# An antibody Fv against a Hungatella VOC family protein

The antibody covered a surface of helix, loops and strands on a VOC family protein from Hungatella, where aromatic and aliphatic side chains lay among polar ones. Every structure and binding effect described here was predicted by computer, not measured.

Target sequence: MEFTPYIRFNGSCREAVEFYAKAFGAEQPKFLTFGESGENPAWPMPEEAKKLIMHTEITVKGKKLMFSDTFPGMPYEQGNHITIALMPEDEETARNIFRHLKEGGKAEMELSETAWSSCFGMVTDRYGIGWQINVLREH

Starting antibody: VH: QVQLVQSGAEVKKPGSSVKVSCKVSGGSFSKRGINWVRQAPGQGLEWMGRIYAKVDWTNYAQKFQGRVTITADESTSTAYMELSSLRSEDTAVYYCARGNFMEALEIWGQGTMVTVSS VL: DIQMTQSPSSLSASVGDRVTITCQASQDIQSFLNWYQHKPGKAPNLLISDATSLLTGVPSRFSGSGSGTHFTFTISSLQPEDIATYYCQHGNYETPVTFGQGTKLEIK

A model of the two together, with the target as the first chain:
Amino acid sequence: MEFTPYIRFNGSCREAVEFYAKAFGAEQPKFLTFGESGENPAWPMPEEAKKLIMHTEITVKGKKLMFSDTFPGMPYEQGNHITIALMPEDEETARNIFRHLKEGGKAEMELSETAWSSCFGMVTDRYGIGWQINVLREH
Amino acid sequence: QVQLVQSGAEVKKPGSSVKVSCKVSGGSFSKRGINWVRQAPGQGLEWMGRIYAKVDWTNYAQKFQGRVTITADESTSTAYMELSSLRSEDTAVYYCARGNFMEALEIWGQGTMVTVSS
Amino acid sequence: DIQMTQSPSSLSASVGDRVTITCQASQDIQSFLNWYQHKPGKAPNLLISDATSLLTGVPSRFSGSGSGTHFTFTISSLQPEDIATYYCQHGNYETPVTFGQGTKLEIK
Repeated sequence: MEFTPYIRFNGSCREAVEFYAKAFGAEQPKFLTFGESGENPAWPMPEEAKKLIMHTEITVKGKKLMFSDTFPGMPYEQGNHITIALMPEDEETARNIFRHLKEGGKAEMELSETAWSSCFGMVTDRYGIGWQINVLREH
Repeated sequence: QVQLVQSGAEVKKPGSSVKVSCKVSGGSFSKRGINWVRQAPGQGLEWMGRIYAKVDWTNYAQKFQGRVTITADESTSTAYMELSSLRSEDTAVYYCARGNFMEALEIWGQGTMVTVSS
Repeated sequence: DIQMTQSPSSLSASVGDRVTITCQASQDIQSFLNWYQHKPGKAPNLLISDATSLLTGVPSRFSGSGSGTHFTFTISSLQPEDIATYYCQHGNYETPVTFGQGTKLEIK
């Protein structure tokens, strides 16, 4: 059994995932839109839905993050009770990722040494997604 | 006209694997879900999994997780379904089908009979 | 996974009869239900999508209704060529595809 984050957006998926690919140094993502996946004749698609992202993903150090937009009219509610913990191997990587994620966002806790981590921080990015950065111990 | 053409019938021994191909011609391949559905003798239709080749996104039925692998080759517009650790109850006709985003399976391949016997 | 339960498992009817098959979902699936015809030696054939919508070329004697958890498939006047097994099916891009167990229709 494996857990994979699947993050939904309310129309900003393409921009957000391009931003994450840059922040994490991942390859440019491929996008599958609702429009290109084939309409059902019984359920014609609104024009604004056609460009929305049905699925995309990025791979960072062998781990997948998955993303989509919410189809128009479906419920969408953004919470703050779940965050994603990133555990970079070194402090240089941690600082670079944190700098990118903080751009247009809010550092909830700036990167610093703590009792449990050599480099720990918390950021809510410009798309409202919460991240923790926690450097794994070298030794 | 969109067609899905599958590879031919196979006879396999228990414990081996089988790989069935599904070539899509006359229409979109990578942007549509290519689904795999089987029917054992005297049984109903059973969904195995699907792939969206453009984004390499696969989904498997829980029953087949760990035994089934669905892949695609965009250059040939061909999807593959490989089922490993075959058992006699895997004797079935295997279908591929192309769906829309609501997974109405609009277009089906002709089916591939796979017989597993000792 | 969402379970789809069809009723009846089999039935026998005369040409010209009205035939009704039902499908129950284990949870609310809105209108995301499809109906298929499967004849021996042939691939399954999609007849109805989104609970009620006939595909192009499907005879008007076929119809579907329902939403939520209860769905009905009807043949208004049975024809000899309608001998088949009929399946309901739920799915969308986010969930596993599930089929009902099938209803075998015979003509007497």

Numbering ran sequentially along each chain, following no antibody scheme. Each mutant was compared with the parent, the best design up to that point.

## The heavy-chain loops

The first mutant changed V to F at position 55 in heavy-chain CDR-H2, where valine lay against target K30, F31, L32 and H55. The replacement was predicted to be very harmful. No reliable pose emerged, so crowding by the ring was only a plausible explanation.

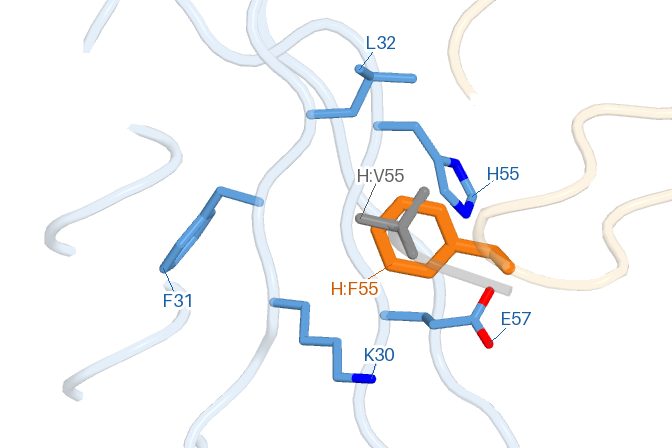
Heavy-chain V to F at position 55 near target K30, L32 and H55, with the old side chain gray, the new orange and the target blue. These views use one predicted model apiece and draw its polar contacts as dashes; the text follows the consensus of the predictions, so the two can differ.

Heavy-chain CDR-H3 next received A to I at position 104, where alanine had no consistent target contact. This was predicted to be helpful, and the mutant became the parent. Isoleucine only grazed target N40, but heavy-chain K31 gained a backbone hydrogen bond with target S37, suggesting an indirect effect on how the loops sat.

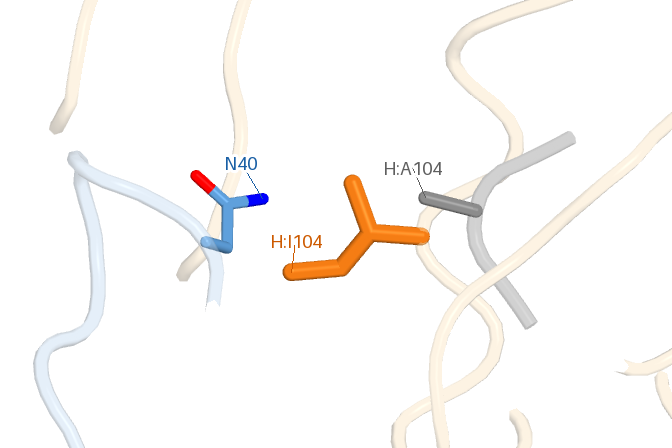
Heavy-chain A to I at position 104, beside target N40.

Nearby, heavy-chain N100 brushed target S37, G38 and N40. Changing N to H at position 100 was predicted to be harmless but no improvement, and the parent stayed. Histidine settled against target N40 while the bond from heavy-chain K31 to target S37 disappeared, perhaps an even trade.

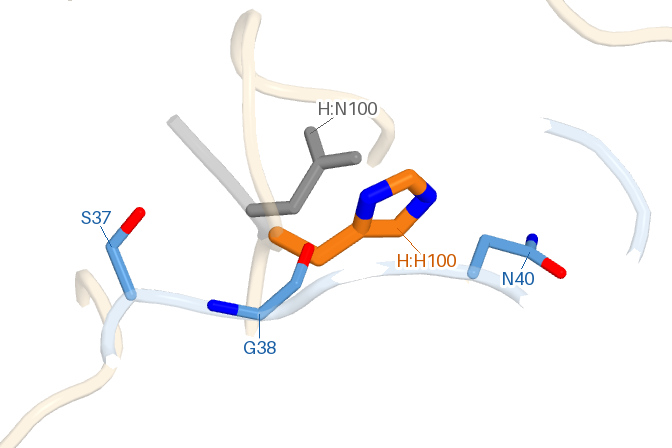
Heavy-chain N to H at position 100, with target S37, G38 and N40.

Another heavy-chain mutant, V to M at position 55, revisited the valine beside target K30, F31, L32 and H55. It was predicted to be harmful. Methionine lost target F31, although heavy-chain R32 and F101 gained contacts elsewhere. Together with the phenylalanine result, this suggested a site suited to a compact side chain.

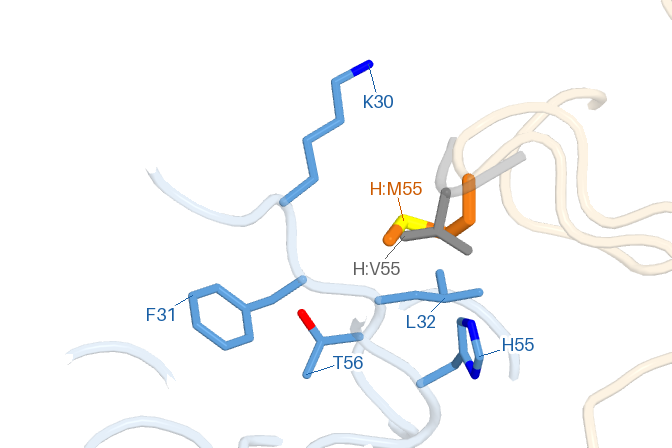
Heavy-chain V to M at position 55, among target K30, F31, L32 and H55.

## Around the target's helix and adjoining loop

In CDR-L2, light-chain D50 rested against target W43. Lengthening it, D to E at position 50, was predicted to be neutral and was not kept. Glutamate retained that contact and reached target N40, but the extra reach apparently added little.

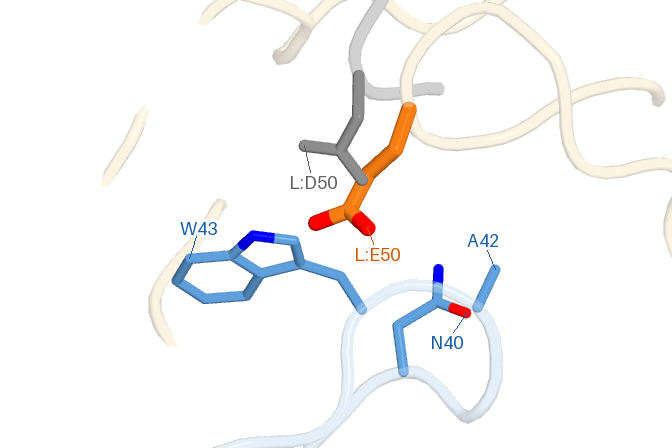
Light-chain D to E at position 50, near target N40 and W43.

The replacement K to Y at position 31 altered heavy-chain CDR-H1, where lysine touched target E36 and made its backbone bond with target S37. The effect was predicted to be harmful. Tyrosine lay against target L32 and E36, but heavy-chain K54 lost its salt bridge to target E36 and its hydrogen bond to the target F31 backbone. The ring may have disturbed this polar network.

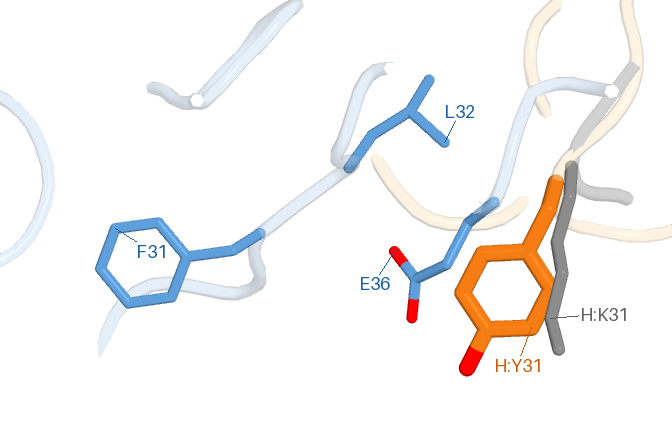
Heavy-chain K to Y at position 31, with target F31, L32 and E36.

## The surface around target M54

In light-chain CDR-L3, Y to K at position 93 replaced a ring that touched target F34 and M54. Predicted to be helpful, it was carried forward. Lysine kept both contacts and added hydrogen bonds to target Y6, S68 and the M54 backbone. Its methylene groups probably stood in for the ring while its amino group reached these acceptors. Heavy-chain W57 and F101 also gained contact with target M54, though some contacts elsewhere were lost.

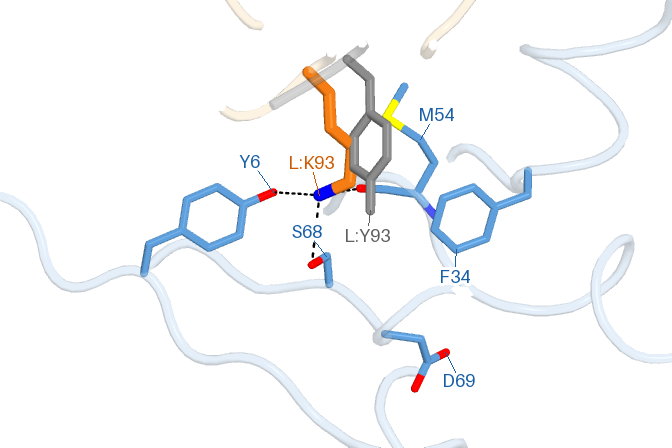
Light-chain Y to K at position 93, among target Y6, F34, M54 and S68.

Heavy-chain F101 in CDR-H3 nestled among target F34, S37, G38, W43, M45, M54 and F71. Changing F to V at position 101 was predicted to be harmful. Valine still touched target F34 and M54 and made backbone hydrogen bonds with S37 and G38, but lost W43, M45 and F71. It was probably too short to fill this hydrophobic pocket.

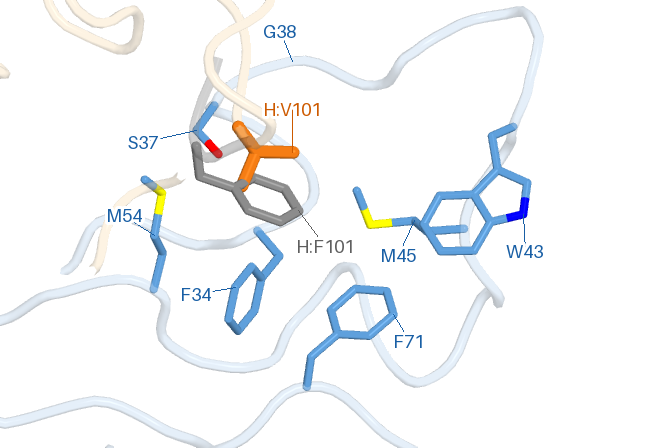
Heavy-chain F to V at position 101, with target F34, W43, M45, M54 and F71.

A double mutant combined heavy-chain Y to R at position 52 with light-chain E to D at position 94. The tyrosine had covered target L32 and M54, while the glutamate skimmed target R8 and S68. The pair was predicted to be very harmful, and the complex could not be modelled with confidence. Placing a charge against hydrophobic residues may have been costly, but neither replacement was tested alone.

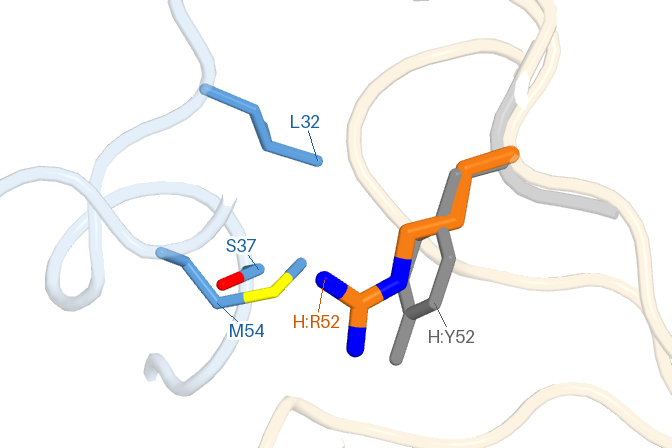
Heavy-chain Y to R at position 52, overlaid on the parent's pose near target L32, S37 and M54.

## CDR-H2 and the light-chain contacts

Heavy-chain K to Y at position 54 came together with light-chain S to P at position 49. The lysine had bonded to the target F31 backbone and formed a salt bridge with target E36; the framework serine had no lasting contact. This combination was predicted to be helpful, and both replacements entered the parent. Tyrosine lay along target K30 and L32, and proline met target A42. Added nonpolar contact may have outweighed the lost polar bonds, though the credit could not be divided.

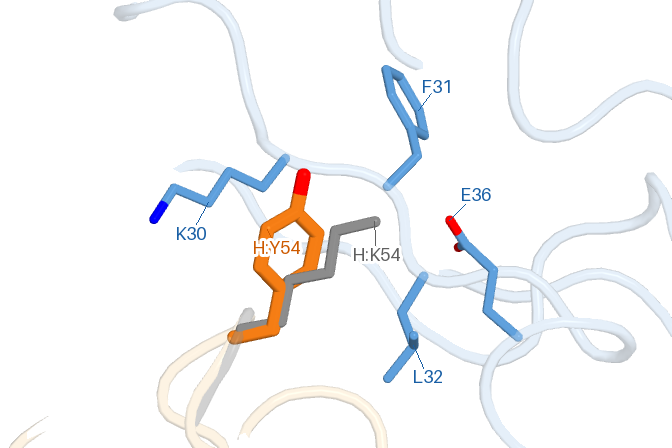
Heavy-chain K to Y at position 54, beside target K30, F31, L32 and E36.

Two heavy-chain replacements followed together: V to I at position 55 and W to Y at position 57. Valine had touched target K30, L32 and H55, and tryptophan target Y6, M54 and H55. Jointly they were predicted to be harmful. Isoleucine lost target K30, and tyrosine kept only target H55. Either loss could have mattered, despite the conservative chemistry.

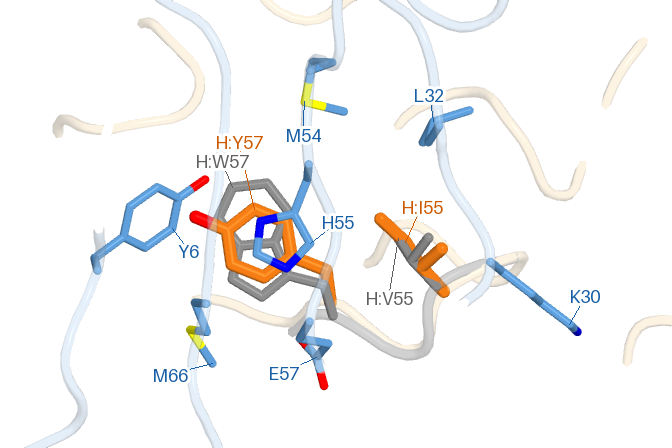
Heavy-chain V to I at position 55 and W to Y at position 57, with target Y6, K30, L32, M54 and H55.

Light-chain K93 touched target F34 and M54 and hydrogen-bonded to target Y6, S68 and the M54 backbone. The replacement K to V at position 93 was predicted to be harmful. Valine retained only nonpolar contact with target M54. Since lysine had also outperformed tyrosine, the site seemed to reward a long, flexible hydrogen-bond donor.

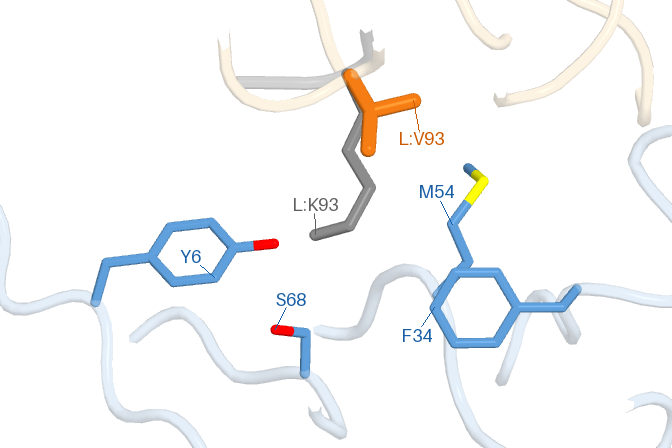
Light-chain K to V at position 93, among target Y6, F34, M54 and S68.

Heavy-chain Y to F at position 54 removed the hydroxyl from the ring lying on target K30 and L32. This was predicted to be harmless, with no gain, so the parent kept tyrosine. Phenylalanine made the same contacts, implying that the hydroxyl contributed little.

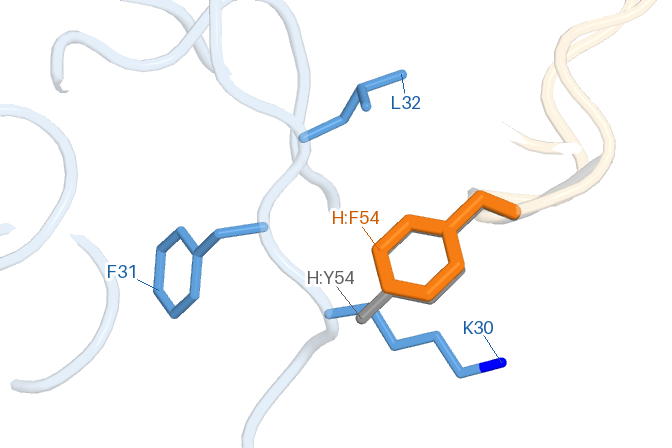
Heavy-chain Y to F at position 54, near target K30, F31 and L32.

Heavy-chain W to I at position 57 replaced the indole spanning target Y6, M54 and H55. The change was predicted to be very harmful. Isoleucine reached only target H55, and heavy-chain Y52 also lost target L32. The broad ring system probably both covered the target and supported neighbouring contacts, consistent with tyrosine's reduced coverage here.

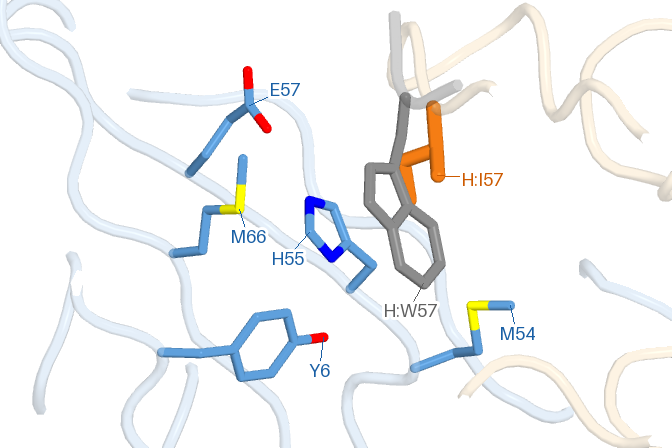
Heavy-chain W to I at position 57, with target Y6, M54 and H55.

## The interface as a whole

The best design carried heavy-chain K to Y at position 54 and A to I at position 104, with light-chain S to P at position 49 and Y to K at position 93. It was predicted to bind far better than the starting antibody, with a confidently modelled interface.

Final antibody: VH: QVQLVQSGAEVKKPGSSVKVSCKVSGGSFSKRGINWVRQAPGQGLEWMGRIYAYVDWTNYAQKFQGRVTITADESTSTAYMELSSLRSEDTAVYYCARGNFMEILEIWGQGTMVTVSS VL: DIQMTQSPSSLSASVGDRVTITCQASQDIQSFLNWYQHKPGKAPNLLIPDATSLLTGVPSRFSGSGSGTHFTFTISSLQPEDIATYYCQHGNKETPVTFGQGTKLEIK

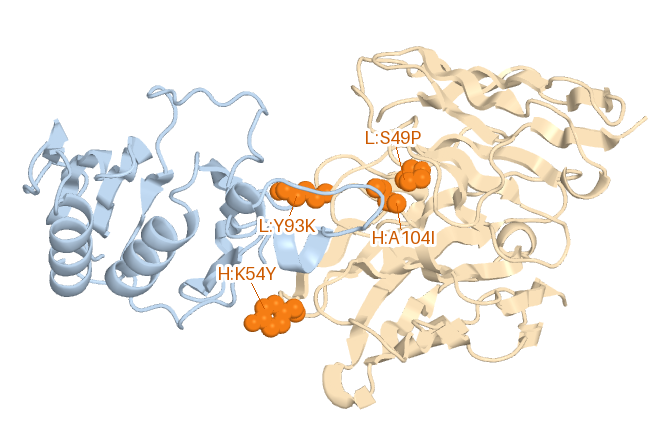
The final complex, with the target pale blue, the antibody pale orange and the replaced side chains as orange spheres.

The predictions favored large aromatics at heavy-chain positions 101 and 57: phenylalanine among target F34, W43, M45 and F71, and tryptophan across target Y6, M54 and H55. They also favored lysine at light-chain position 93, donating hydrogen bonds to target Y6, S68 and the M54 backbone. Among the supporting heavy-chain positions, 55 suited compact valine, 104 preferred isoleucine to alanine, and 54 accepted tyrosine or phenylalanine. Tyrosine's advantage over lysine there appeared only alongside light-chain P49.

The predictions argued against shrinking heavy-chain F101, heavy-chain W57 or light-chain K93, enlarging heavy-chain V55, or putting tyrosine at heavy-chain position 31. Less certainly, they discouraged a charge at heavy-chain position 52, facing target L32 and M54.